# Design review: a minibinder against a Lokiarchaeota alpha/beta hydrolase fold protein

The starting design is an 83-residue helical minibinder that lays its first helix across a site built mostly from target loops. Its target is an alpha/beta hydrolase fold-5 domain-containing protein from a Candidatus Lokiarchaeota archaeon, possibly represented here by a single domain. All structures and outcomes below are a model's predictions, unchecked by experiment.

Target sequence: MKNIIFIHGLESSGKGFKGTYLKNLFPDILTPNFIKYNVNITLENLLKNRMGQLNLILKERKLWTIIGSSFGGLMATLYAFRNSEKIERLILLAPFLATPMLQIDNISPLNIPTIIFHGRHDEIAQYKASREQAYQLFTNLEFVTTEDHHDLNNTITTLNWSKLII

Starting design: MKITLSETREIQQLRFEVMILFREFKRKLKKSKNKAFKDAKKFYKFLKKTIKELYKNEDFNEDSITFFKIFKDILKKLLKKFE

Modelled complex:
């Protein structure tokens, strides 16, 4: 049994499109619902609370394949810096990396096998800034530019997920 | 010329927050005009403050500030239309 988790984005849930799509392909994948976003919560406080949830979910297992979308990609990256020995690979979908919430001043880049899919037309996690930050964070990185926007609506269903996960 | 601040991690987070706030505003507008209007006032004030803070930086990037101005002007127009 592979340990696979999908971490949804800021405005979504584990029952959103990406979570549901992945669950249909891999019934044993974890697609937890993190604390809901609302405009009255700072992103810093939301991140703190969601990371607490993530830590509990991943606590007792190793060899995780972590799929993180947008804000969930930020969560996956933060978790990986703190728990690299527990992670087999990262699959990040338009991750939100160019942010001071990801404090990297005194840490070494990650060598965990990582693949990132990012839309060339992404204006939410801006493409160029995200690509630049990704190369600074990961030393074992495949960065895949797609002809898409932030939500990767045209990309998600075209990927060979069996190959990415296995 | 004036460059590089559009590439700071702080500015990229502000862009992310603005885009998300605007998407949330559009969702609320479909459900309740009054609730969306109240949020638009707060959002407009946030954008004005953000633009003002960016201009205080000697190395401001005009492209980054234009991004925030677009959303400020959209909200200003909407707020006038529904008063």
């Amino acid at each position: 049994m592979k340990n696979i988790i999908f971490i949804h984005g800021l405005e979504s849930s584990g029952k959103g499109f990406k979570g549901t799509y992945l669950k249909n392909l891999f019934p044993d994948i974890l697609t937890p619902n993190f604390i809901k976003y609302n405009v009255n919560i700072t992103l810093e406080n939301l991140l703190k609370n969601r990371m607490g949830q993530l830590n509990l979910i991943l606590k007792e297992r190793k060899l995780w394949t972590i799929i993180g979308s947008s804000f969930g990609g930020l969560m996956a990256t933060l978790y990986a810096f703190r728990n690299s020995e527990k992670i087999e690979r990262l699959i990040l979908l338009a991750p939100f990396l160019a942010t001071p919430m990801l404090q990297i001043d005194n840490i070494s880049p990650l060598n965990i096998p990582t693949i990132i899919f990012h839309g060339r037309h992404d204006e939410i996690a801006q493409y160029k800034a995200s690509r630049e930050q990704a190369y600074q964070l990961f030393t074992n990185l495949e960065f895949v530019t797609t002809e898409d926007h932030h939500d990767l609506n045209n990309t998600i269903t075209t990927l060979n997920w069996s190959k990415l996960i296995i | 010329m004036k460059i590089t601040l559009s590439e700071t991690r702080e500015i990229q987070q502000l862009r992310f927050e603005v885009m998300i706030l605007f998407r949330e505003f559009k969702r609320k507008l479909k459900k309740s005009k009054n609730k969306a209007f109240k949020d638009a006032k707060k959002f407009y004030k946030f954008l004005k403050k953000t633009i003002k803070e960016l201009y205080k930086n000697e190395d401001f990037n005009e492209d980054s500030i234009t991004f925030f101005k677009i959303f400020k002007d959209i909200l200003k127009k909407l707020l006038k239309k529904f008063e």

At one end of the interface, binder R9, Q12 and Q13 lie along the target's A98 to M101 loop. Midway, binder F16 and I20 meet a largely hydrophobic patch formed by target L10, Y37, L43, F96 and I124. Binder R15, R23 and R27 pair with target acids. Every edit is made to the binder and judged against the incumbent, the best design so far.

Round 1. The predicted binding call for I20L with R23K, both in helix 1, is a large loss. Leucine keeps target L10 and Y37 but trades E11 for L43. Lysine holds the salt bridge to target E11 while losing the one to D151 and the packing on I124. Arginine's broader charged group may span the acids better, though either edit could be responsible.

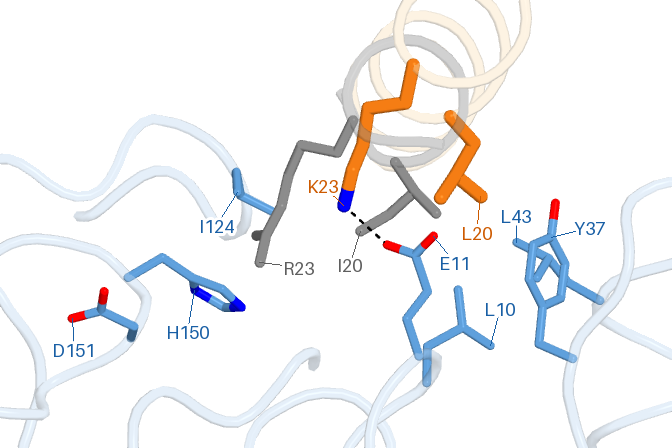
I20L and R23K near target L10, E11, Y37 and D151, with old side chains gray, new ones orange and target residues blue. Throughout, dashed lines are the polar contacts of just the one model drawn; only those that persist from model to model count as bonds in the text.

Round 2. R9K with M19K is evaluated for its effect on binding, and the computed call is strongly unfavorable. The variant has no reliable placement on the target. Binder R9 had hydrogen bonded to target Q133 and the backbone of T99 and L102, while binder M19 rested on target I124. Lysine offers fewer hydrogen-bond donors at the first site and puts a charge beside a hydrophobic residue at the second. Either could hurt.

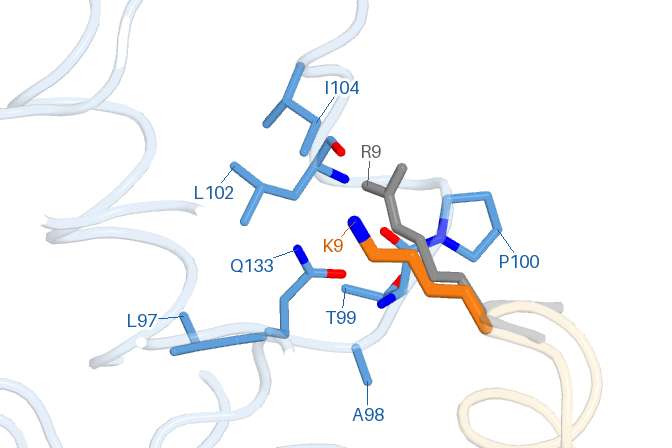
R9K, overlaid on the earlier pose, near target T99, P100, L102 and Q133.

Round 3. The variant carrying Q12I and Q13M is predicted to bind far less strongly than the incumbent. The model cannot settle on a pose. Binder Q12 had hydrogen bonded to target Q126, and binder Q13 to target E44 and T99. The hydrophobic replacements cannot supply these bonds, which plausibly explains the loss.

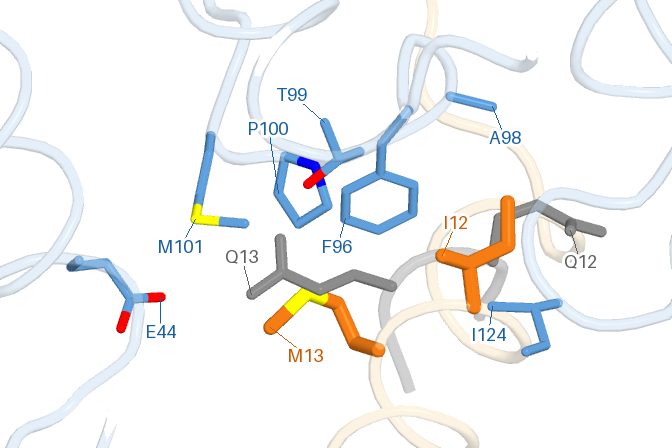
Q12I and Q13M near target E44, F96, A98 and T99.

Round 4. The likely effect of D59E is that binding gets neither stronger nor weaker. This binder loop position makes no lasting contact with the target as either acid, and the edit is not kept.

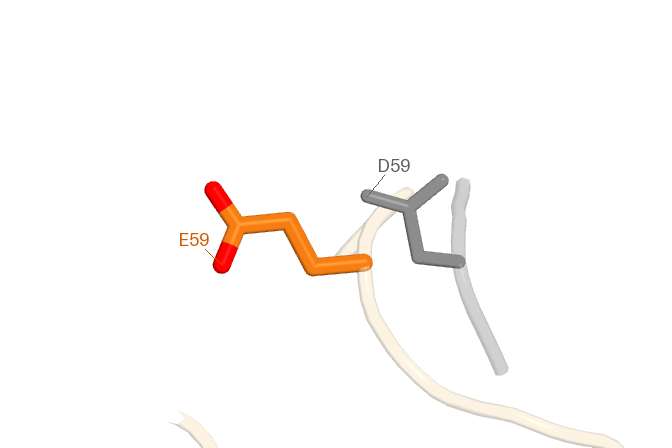
D59E, with no target residue close enough to draw.

Round 5. The predicted binding call for D39G is a gain. The aspartate, in a binder loop, only grazes target V39, and glycine makes no stable contact. Elsewhere, binder R9 exchanges its hydrogen bonds to target T99, L102 and Q133 for a salt bridge with D105. Glycine's flexibility may let the binder settle differently, but the local contacts do not explain the gain. D39G joins the incumbent.

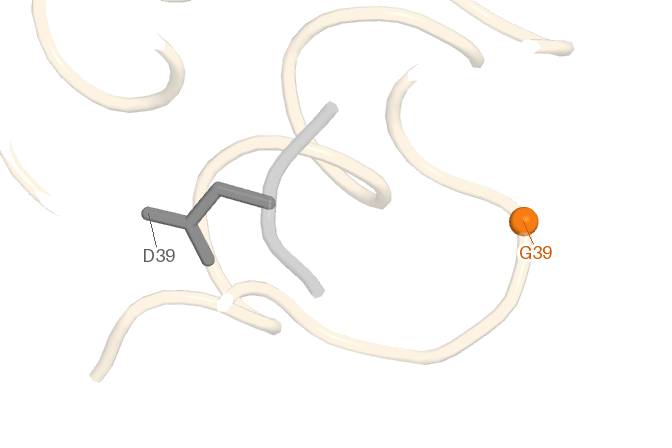
D39G, with the old binder overlaid on the new pose and no target residue close enough to draw.

Round 6. For F16V with I20V, the computed call on binding is unfavorable. Binder F16 had reached target L10, L43, F96 and I124, whereas valine reaches only F96. At position 20, valine keeps target E11 and Y37 but loses L10. The smaller side chains probably underfill the hydrophobic patch, and binder R23 also loses its salt bridge to target D151.

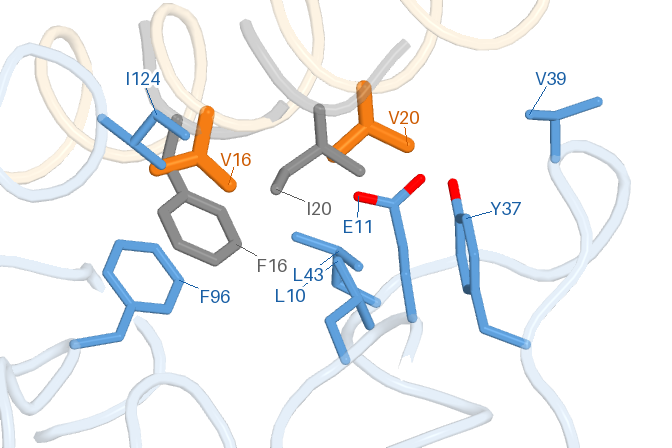
F16V and I20V near target L10, Y37, L43, F96 and I124.

Round 7. The R9W and E58F variant is expected to bind less strongly than the incumbent. Tryptophan lies against target T99, P100 and Q133 but cannot replace arginine's salt bridge to D105. In a binder loop, position 58 goes from brushing target Q126 to no steady contact. The lost charge pair is a plausible cause, though it is not tested alone.

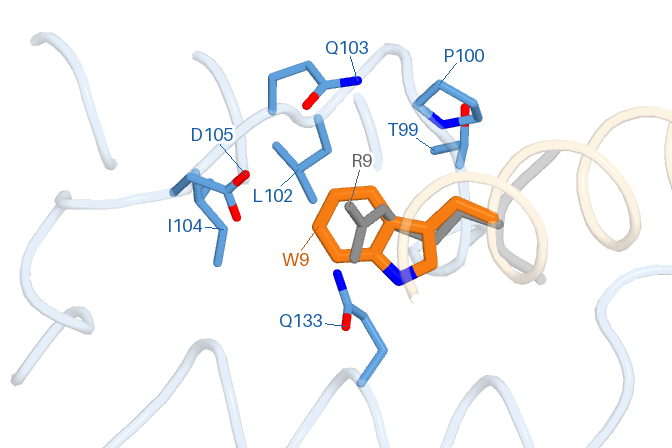
R9W near target T99, P100, D105 and Q133.

Round 8. The likely effect of F16H with M19L is that binding gets much weaker. No dependable pose emerges. Histidine brings a smaller, polar ring to the hydrophobic patch, and leucine changes the shape of the side chain that rested on target I124. Their contributions cannot be separated.

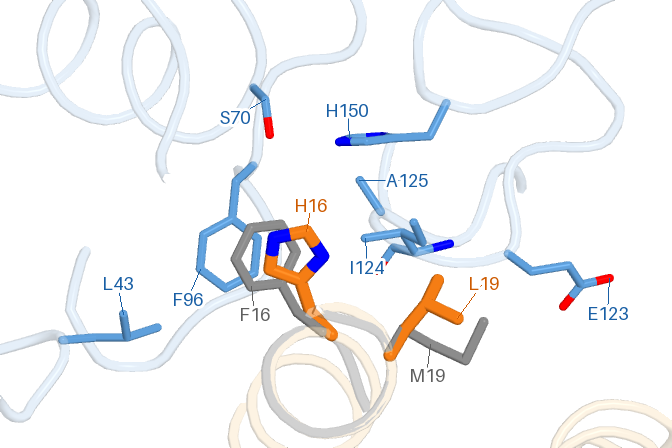
F16H and M19L, overlaid on the earlier pose, near target L43, F96 and I124.

Round 9. The predicted binding call for F16S with E58K is a large loss. Serine still touches target F96 and hydrogen bonds to the backbone of I124, but gives up the packing on L10, L43 and I124. Binder M19 also slips off target I124, and binder K58 finds no lasting partner. The new hydrogen bond seems poor compensation for the lost nonpolar surface.

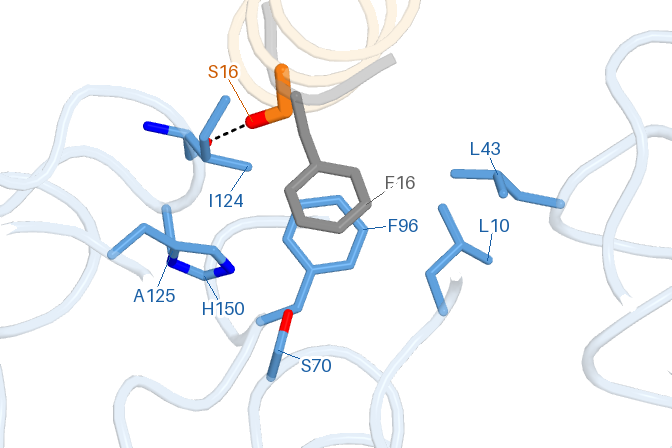
F16S near target L10, L43, F96 and I124.

Round 10. F16N is evaluated alone, and the computed call on binding is strongly unfavorable. The model finds no convincing pose once a small amide replaces the ring that sat against target L10, L43, F96 and I124. Together with the valine, histidine and serine variants, this suggests that position 16 needs hydrophobic bulk.

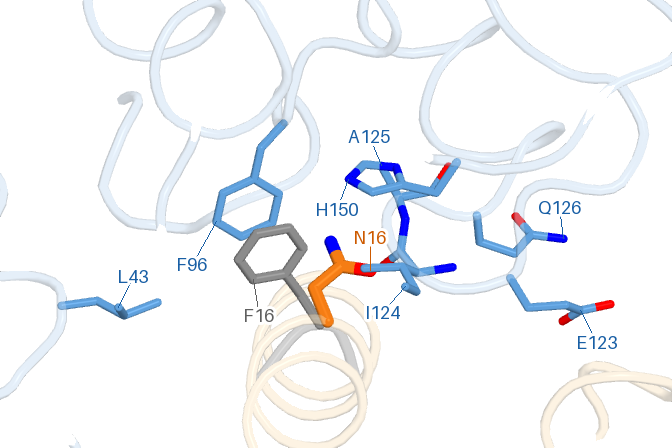
F16N, overlaid on the earlier pose, near target L43, F96 and I124.

Round 11. The I20S and Y55K variant is predicted to bind far less strongly than the incumbent. Its placement is uncertain. Serine removes the hydrophobic side chain that met target L10, E11 and Y37, while binder Y55, in helix 2, had only skimmed target E123. Position 20 is the likelier cause, but the pairing leaves that open.

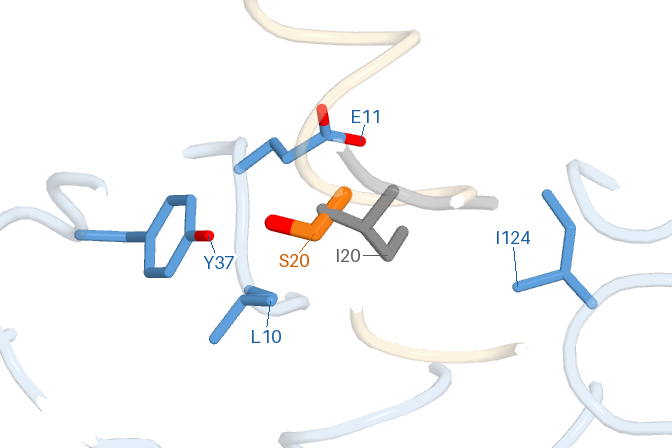
I20S, overlaid on the earlier pose, near target L10, E11 and Y37.

Round 12. The likely effect of N61D with L79V is that binding gets stronger. Binder loop position 61 stays out of steady contact. In helix 3, L79 had hardly reached target V39, whereas valine packs against it. Neighboring binder K80 now meets target V39 and hydrogen bonds to N40, and binder R9 regains target I104. The shorter side chain may let helix 3 sit closer, though neither edit is tested alone. Both join D39G in the incumbent.

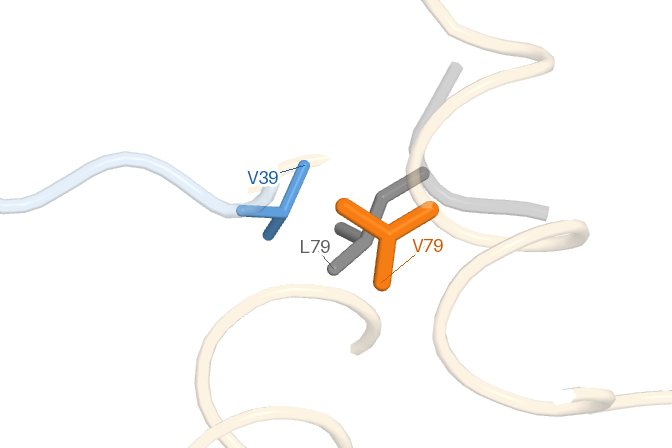
L79V beside target V39.

Round 13. The predicted binding call for R15N is a loss. In helix 1, arginine had formed a salt bridge with target E123 and leaned on Q126. Asparagine instead hydrogen bonds to the backbone of target E123 and I124, and binder E58 gains a salt bridge to target K128. These additions apparently fail to replace the long, positive side chain.

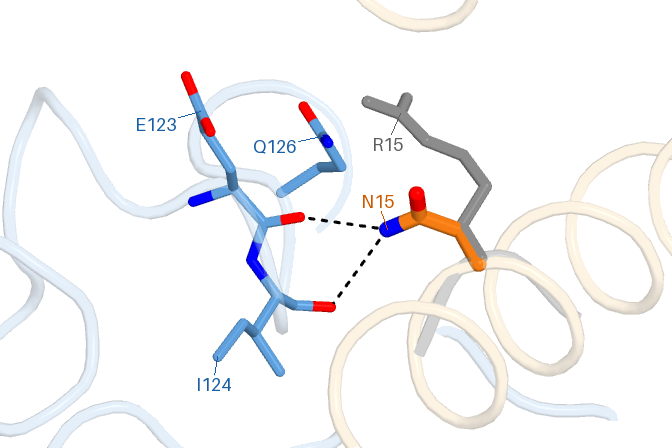
R15N near target E123, I124 and Q126.

Round 14. For I20M with K45D, the computed call on binding is unfavorable. Methionine keeps target L10, E11 and I124 but loses Y37, hinting that isoleucine's branched shape fits better. Position 45, in helix 2, has no stable target contact either way, although its charge reversal could act indirectly.

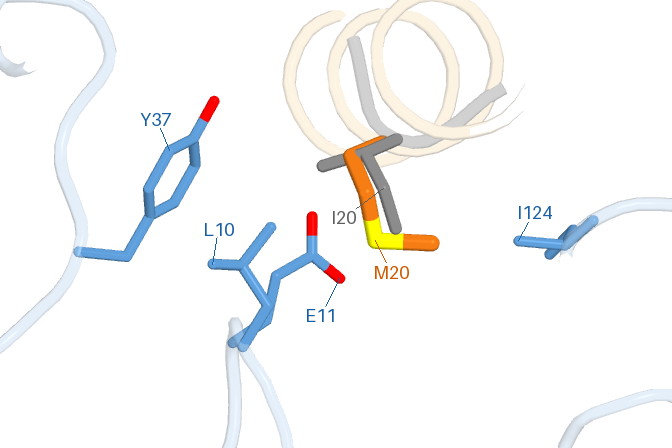
I20M near target L10, E11, Y37 and I124.

Round 15. The E7Q and Q12G variant is expected to bind about as strongly as the incumbent. Binder position 7 stays clear of the target. Glycine gives up Q12's packing on target A98 and A129 and only grazes F96 and A98, while binder Q13 gains a backbone hydrogen bond to target A98. That exchange may balance out, and neither edit is kept.

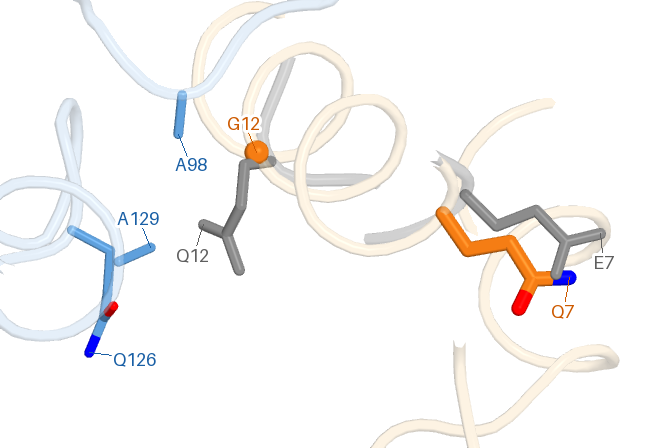
E7Q and Q12G, with target A98, Q126 and A129 drawn.

The best design overall is that of round 12, carrying D39G, N61D and L79V. It has a confidently modelled interface and is predicted to bind far better than the start.

Final design: MKITLSETREIQQLRFEVMILFREFKRKLKKSKNKAFKGAKKFYKFLKKTIKELYKNEDFDEDSITFFKIFKDILKKLVKKFE

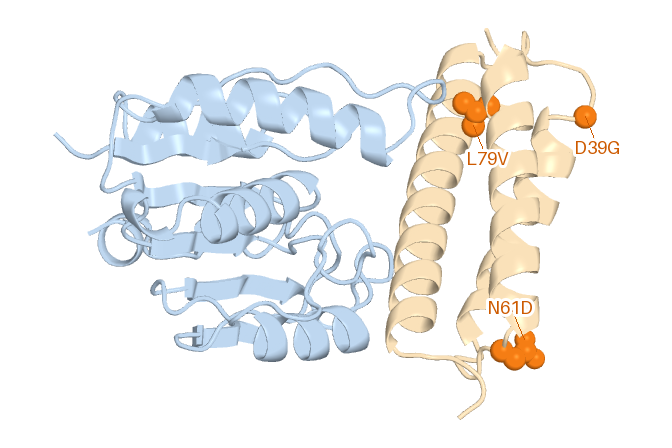
The final complex, with the target pale blue, the binder pale orange and side chains that differ from the start as orange spheres.

For this target, the predictions favor a helix with a hydrophobic center and charged or polar flanks. At the center, they favor phenylalanine at binder position 16 against target L43, F96 and I124, and isoleucine at 20 against target L10, Y37 and I124, with methionine at 19 alongside. On the flanks, they favor arginine at 9, 15 and 23, facing target D105, E123 and the E11/D151 pair respectively, and glutamine at 13 for target E44 and T99. Only positions 15 and 16 among these are tested singly, and position 12 appears to tolerate losing its side chain.

Beyond helix 1, the predictions favor glycine at 39 and the pairing of aspartate at 61 with valine at 79, where helix 3 meets target V39 and N40. They argue against small or polar residues at 16, reshaping position 20, and trading the arginines' salt bridges for packing or neutral hydrogen bonds.